The starting design is a 116-residue nanobody that sits against a largely helical surface of a DUF732 domain-containing protein from Mycobacteriaceae, touching it with all three CDR loops.

Target sequence: MDKIKMLMTILAGAGVALWTAGVATADDYMFLDEVRQKVGAPISAEHALKLGHVACDAIRDGVNSGLSFGSARAKADEAVGWAQQDMGLSMSMPDGMFLVEAAEHQLC

Starting design: QLQLVESGGGLVQAGGSMRLSCAASGSIRLKVVGWHRQAPGKQRELVAAIGNGKTDYDDSVKGRFTISRDNTKNTVYLQMNSLKVEDTAVYYCAFTSYDLSTAYYWGQGTQVTVSS

Residues are numbered sequentially along each chain, not by an antibody convention. In the binder's CDR1, Leu30 rests against target Arg60, and Lys31 hydrogen-bonds to the backbone of target Glu104 and His105. Binder Val32 (CDR1) and Asn52 (CDR2) both meet target Phe69. In CDR3, Tyr98 lies among target Ile59, Phe69, Arg73 and Glu104, while binder Tyr104 leans on target His105.

All structures and effects on binding are computed, not measured. Each variant carries mutations in the binder and is compared with the current lead, initially the starting design.

## Variant 1: Y98T

Y98T shortens Tyr98, which adds a backbone hydrogen bond with target Glu104 to its packing contacts. Our calculations indicate that the mutation strongly disfavors complex formation. No reliable binding mode emerges, probably because threonine cannot fill the space of the ring.

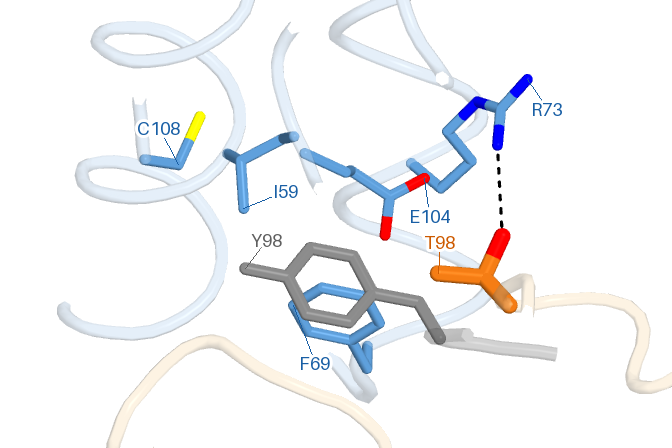
Y98T beside target Ile59, Phe69, Arg73 and Glu104, with the old side chain gray, the new one orange and target residues blue. Throughout, dashed lines are the polar contacts of just the one model drawn; the discussion ignores those that don't recur across predictions.

## Variant 2: L30I and N52F

These mutations alter Leu30, against target Arg60, and Asn52, against target Phe69. The variant is predicted to lose much of its affinity. It cannot be placed on the target with confidence, and the effects of the two mutations cannot be separated.

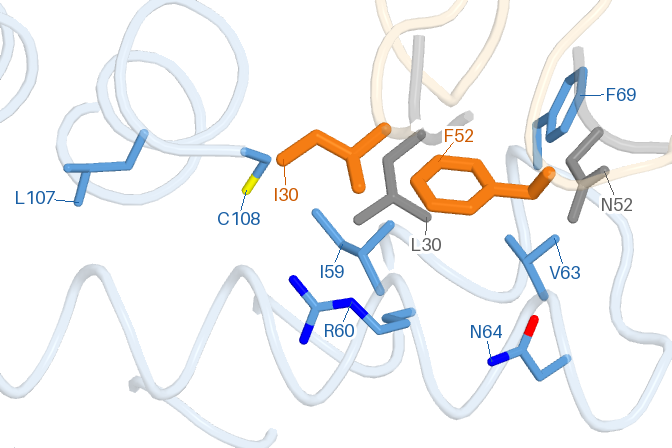
L30I and N52F near target Arg60, Val63 and Phe69.

## Variant 3: G51L and N52L

Leucines replace two CDR2 residues: Gly51, which grazes target Phe69, and Asn52, which rests on it. The modeled complex suggests tighter binding, and this variant becomes the current lead.

Leu51 meets target Val63 and Phe69, and Leu52 meets target Arg60 and Val63. Binder Lys54 gains contact with target Val63, Leu67 and Ser68, although binder Tyr98 leaves target Phe69. The pair probably helps by covering a nonpolar patch.

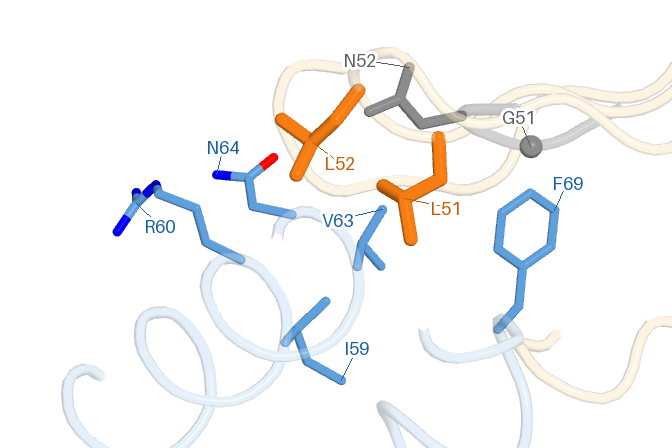
G51L and N52L near target Arg60, Val63 and Phe69.

## Variant 4: T96L

T96L changes a CDR3 threonine that only brushes target Glu104. In its presence, predicted binding appears unaffected, and the lead is retained. Leu96 is equally marginal, so its extra nonpolar surface seems to find nothing on the target to cover.

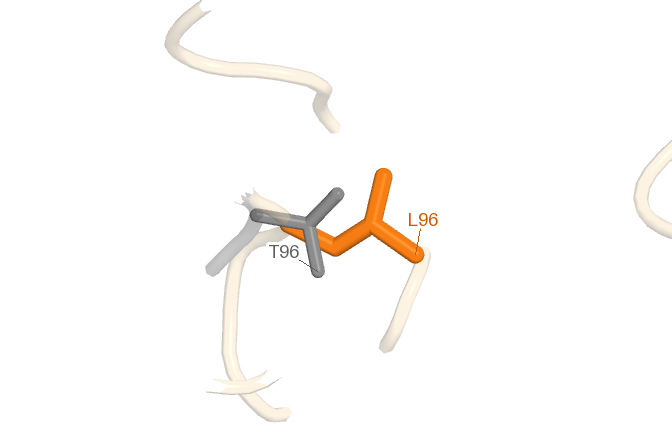
T96L, with no target residue near enough to draw.

## Variant 5: V32W and D56N

Binder Val32 contacts target Phe69, which binder Asp56 in CDR2 scarcely reaches. With V32W and D56N together, computed binding moves sharply downward. No dependable complex is obtained. Tryptophan may crowd target Phe69, but removal of the aspartate's charge could also contribute.

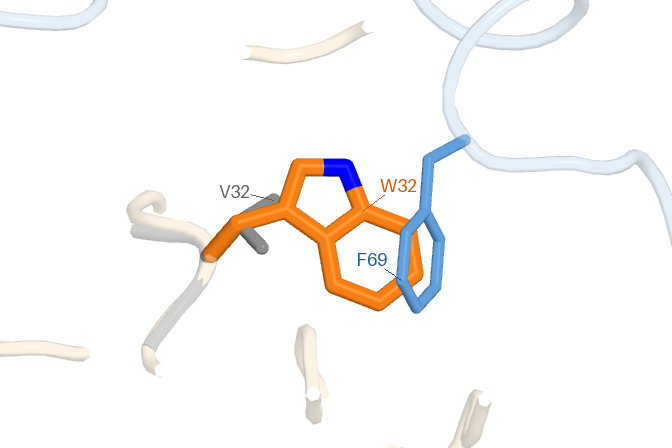
V32W beside target Phe69, with the variant laid onto the earlier design's pose.

## Variant 6: F95R and Y98L

In CDR3, F95R replaces a ring touching target Glu104 and His105, and Y98L one touching target Ile59, Arg73 and Glu104. The modeled interaction is essentially unaffected, and neither mutation is kept.

Arg95 forms a salt bridge with target Glu104 and hydrogen-bonds to the backbone there and at His105. Leu98 keeps the tyrosine's packing partners and adds target Phe69, but loses the backbone hydrogen bond. Binder Leu30, Val32 and Lys54 part from target Cys56, Phe69 and Leu67, respectively, so gains and losses may cancel.

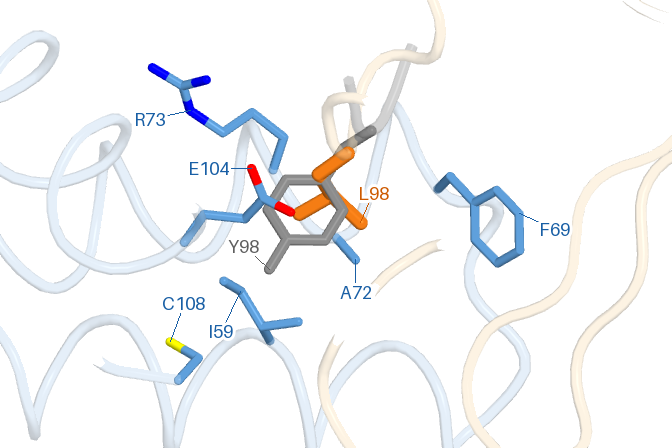
Y98L among target Ile59, Phe69, Arg73 and Glu104.

## Variant 7: S97R

S97R lengthens a CDR3 serine in faint contact with target Glu104. Our calculations indicate that it favors complex formation, and it joins G51L and N52L in the current lead. Arg97 forms a salt bridge with target Glu101, which plausibly outweighs the lost contact between binder Phe95 and target Glu104.

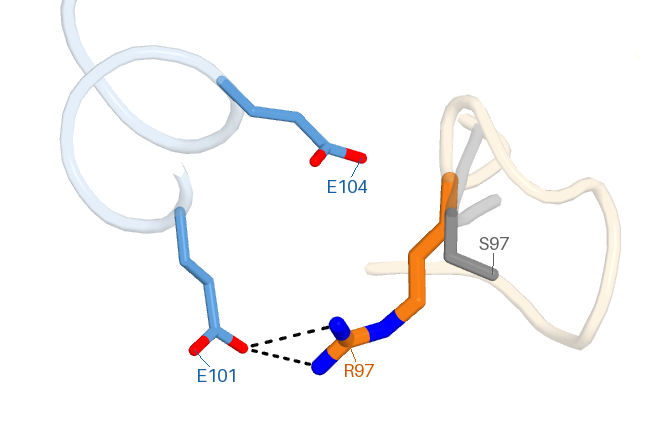
S97R beside target Glu101 and Glu104.

## Variant 8: K54W

K54W replaces the CDR2 lysine that runs along target Val63, Leu67, Ser68 and Phe69. The variant is expected to lose affinity heavily. Its placement is uncertain, but a rigid indole may be unable to follow this surface as a slender, flexible lysine does.

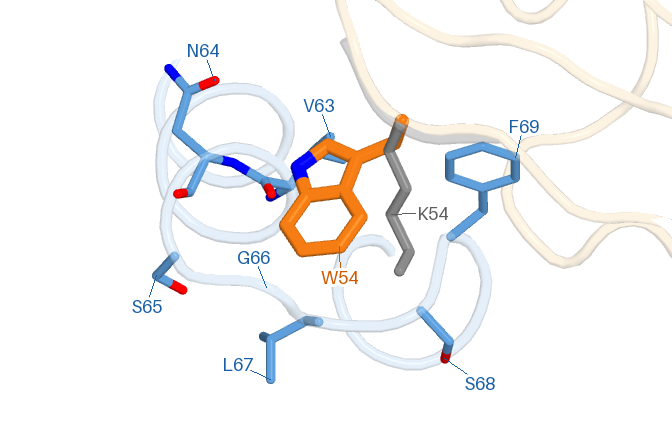
K54W near target Val63, Leu67, Ser68 and Phe69, with the variant laid onto the earlier design's pose.

## Variant 9: L30I and V32S

In CDR1, Leu30 now nestles against target Cys56, Arg60 and Cys108, and Val32 against target Phe69. Modeling suggests that L30I with V32S greatly loosens binding. No convincing arrangement is found. Isoleucine's branching near the backbone or serine's polarity could be responsible, but neither mutation is examined alone.

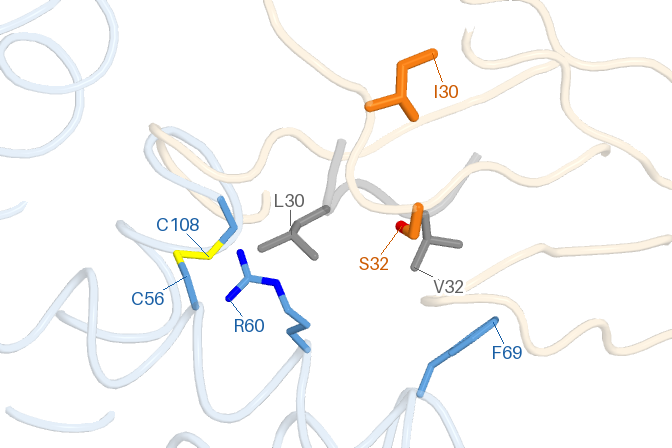
L30I and V32S near target Cys56, Arg60, Phe69 and Cys108, with the variant laid onto the earlier design's pose.

## Variant 10: L30N

L30N puts an amide where leucine meets target Cys56, Arg60 and Cys108. In its presence, computed binding appears greatly diminished. Asn30 hydrogen-bonds to the backbone of target Cys108, but the packing disappears, as does a backbone bond between binder Tyr98 and target Gly70. A polar contact seems a poor substitute for nonpolar fit here.

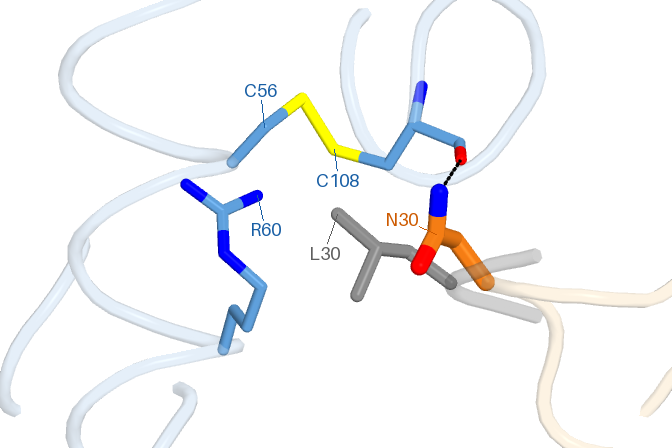
L30N beside target Cys56, Arg60 and Cys108.

## Variant 11: Y98G

Y98G removes the side chain lying against target Ile59, Arg73 and Glu104. The predicted direction of binding is steeply downward. Gly98 keeps the backbone hydrogen bond to target Glu104 but loses the packing and the bond to target Gly70. Binder Tyr104 gains a hydrogen bond to target Glu104, apparently too little to offset the missing bulk.

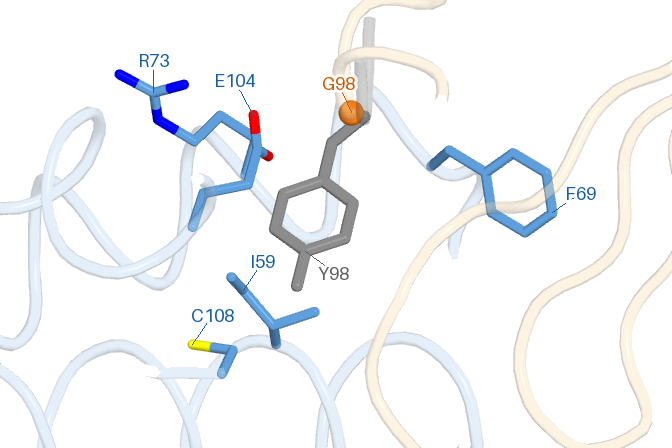
Y98G among target Ile59, Phe69, Arg73 and Glu104.

## Variant 12: L30Y

L30Y brings an aromatic ring to the leucine's site on target Cys56, Arg60 and Cys108. The modeled interaction suffers badly. Tyr30 retains only target Arg60, which binder Leu52 no longer reaches. Taken with L30N, this suggests that the site needs leucine's size as well as its nonpolar character.

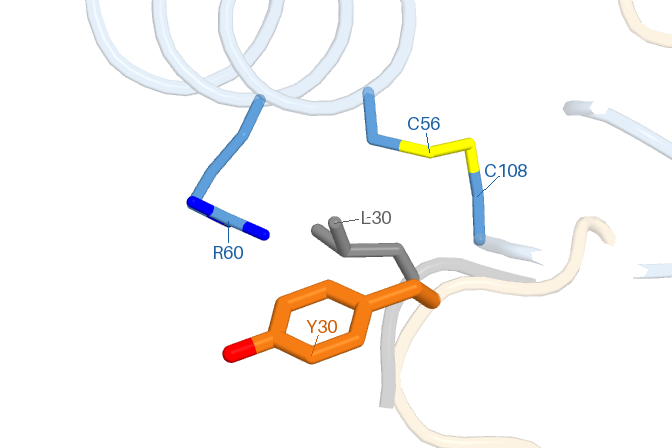
L30Y beside target Cys56, Arg60 and Cys108.

## Variant 13: K31T and Y104R

In the current lead, Lys31 skims target His105 and Cys108, while binder Tyr104 presses against target Glu104 and His105. Our calculations indicate that K31T with Y104R strongly disfavors complex formation. Without a trustworthy structure, the contacts cannot show which mutation is responsible.

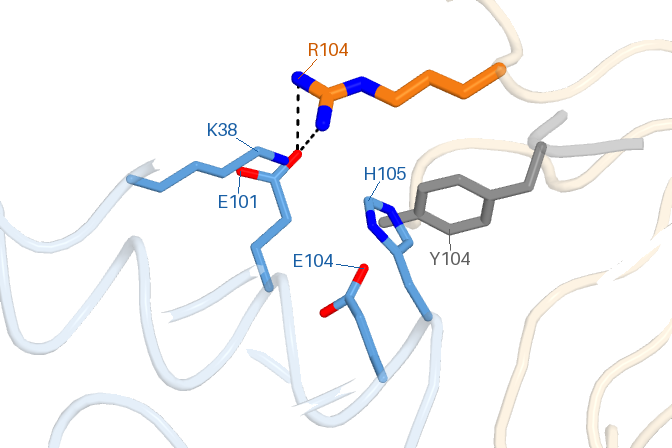
Y104R near target Glu101, Glu104 and His105.

## Variant 14: L52G

L52G strips away the CDR2 side chain that contacts target Arg60 and Val63. The variant is predicted to lose affinity. Gly52 hardly reaches target Val63, and binder Lys54 trades that residue for target Gly66. Binder Ala49 gains target Phe69, but binder Leu30 and Tyr98 lose target Cys108 and Gly70, respectively. Leu52 therefore seems both to cover surface and to help seat the nanobody.

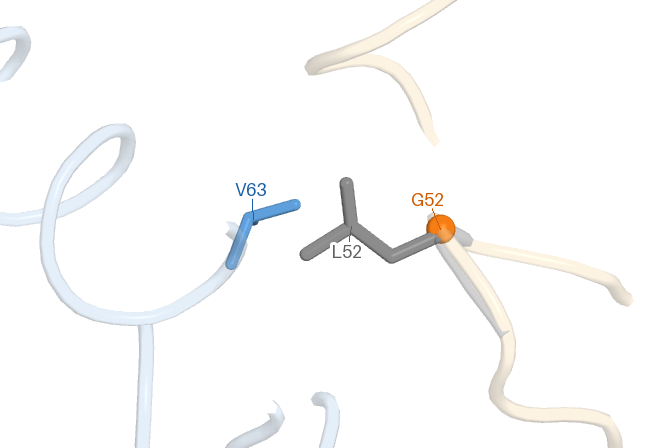
L52G beside target Val63, with the old binder laid onto the new pose.

## Variant 15: F95Y

F95Y adds a hydroxyl to the ring resting on target His105. The modeled complex suggests little change in binding, so Phe95 stays. Tyr95 touches and hydrogen-bonds to target Glu104, and binder Arg29, Lys31 and Tyr98 gain contacts. Losses elsewhere, including the salt bridge from binder Arg97 to target Glu101, may balance these gains.

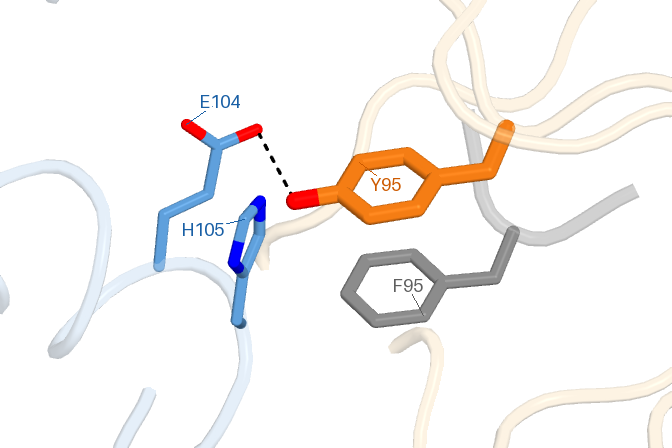
F95Y beside target Glu104 and His105.

## Variant 16: L51N

L51N substitutes a polar residue of similar size for the leucine on target Val63 and Phe69. In its presence, predicted binding appears severely diminished. No well-defined complex results, consistent with the cost of burying an amide against nonpolar side chains.

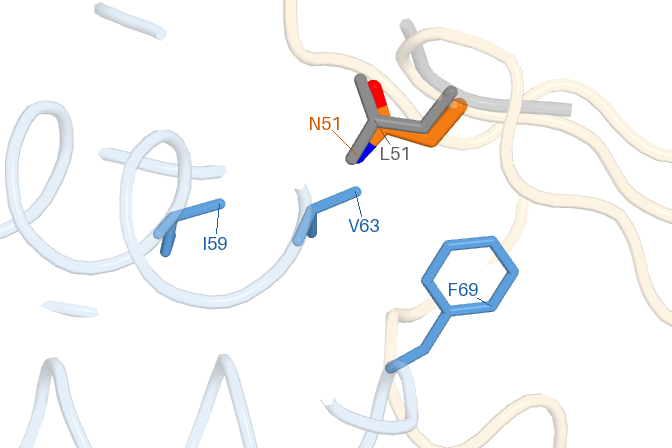
L51N near target Ile59, Val63 and Phe69.

## Variant 17: D99S

D99S removes the charge from a CDR3 aspartate that lightly touches target Gly70. The computed interaction benefits, and the mutation is carried forward.

Ser99 remains just as peripheral. Binder Arg29 gains a salt bridge with target Asp27, and binder Lys31 a hydrogen bond to the backbone of target Glu104, while binder Leu51 and Phe95 lose target Val63 and His105, respectively. Local contacts do not explain the result, though less negative charge may suit a site bearing acidic residues.

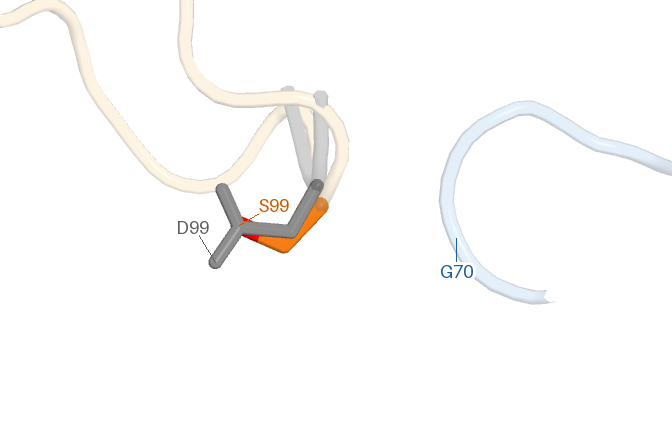
D99S beside target Gly70.

## The preferred design and what the target favors

The best design combines G51L, N52L, S97R and D99S. It is predicted to bind far better than the starting design, through a confidently modeled interface.

Final design: QLQLVESGGGLVQAGGSMRLSCAASGSIRLKVVGWHRQAPGKQRELVAAILLGKTDYDDSVKGRFTISRDNTKNTVYLQMNSLKVEDTAVYYCAFTRYSLSTAYYWGQGTQVTVSS

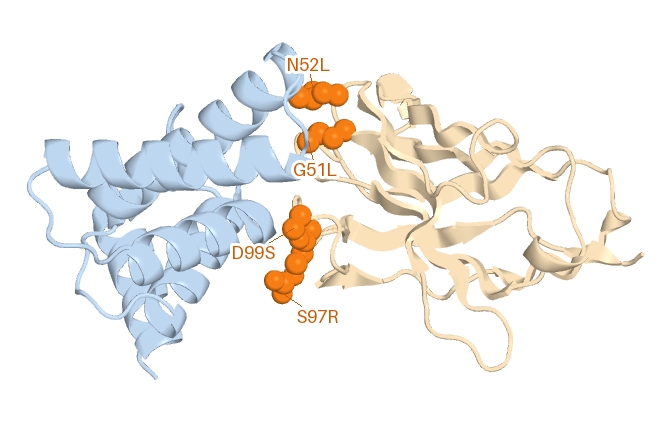
The whole final complex, with the target pale blue, the binder pale orange and side chains that differ from the start as orange spheres.

The predictions favor close nonpolar packing on the target surface around Ile59, Arg60, Val63 and Phe69. Leucine is the best residue examined at binder positions 30, 51 and 52. Binder position 98 appears to need a substantial hydrophobic side chain: tyrosine serves, and leucine is tolerated at least alongside F95R. They also favor keeping the binder's flexible Lys54 and, less certainly, Lys31, Val32 and Tyr104, which are changed only in double mutants.

Around this core, the predictions favor arginine at binder position 97, facing target Glu101, and serine over aspartate at binder position 99, while the changes examined at 95 and 96 offer no net gain. They argue against asparagine at binder positions 30 and 51, large aromatics at 30 and 54, and small residues at 52 and 98. In these models, a new hydrogen bond does not make up for losing the packing of a core side chain.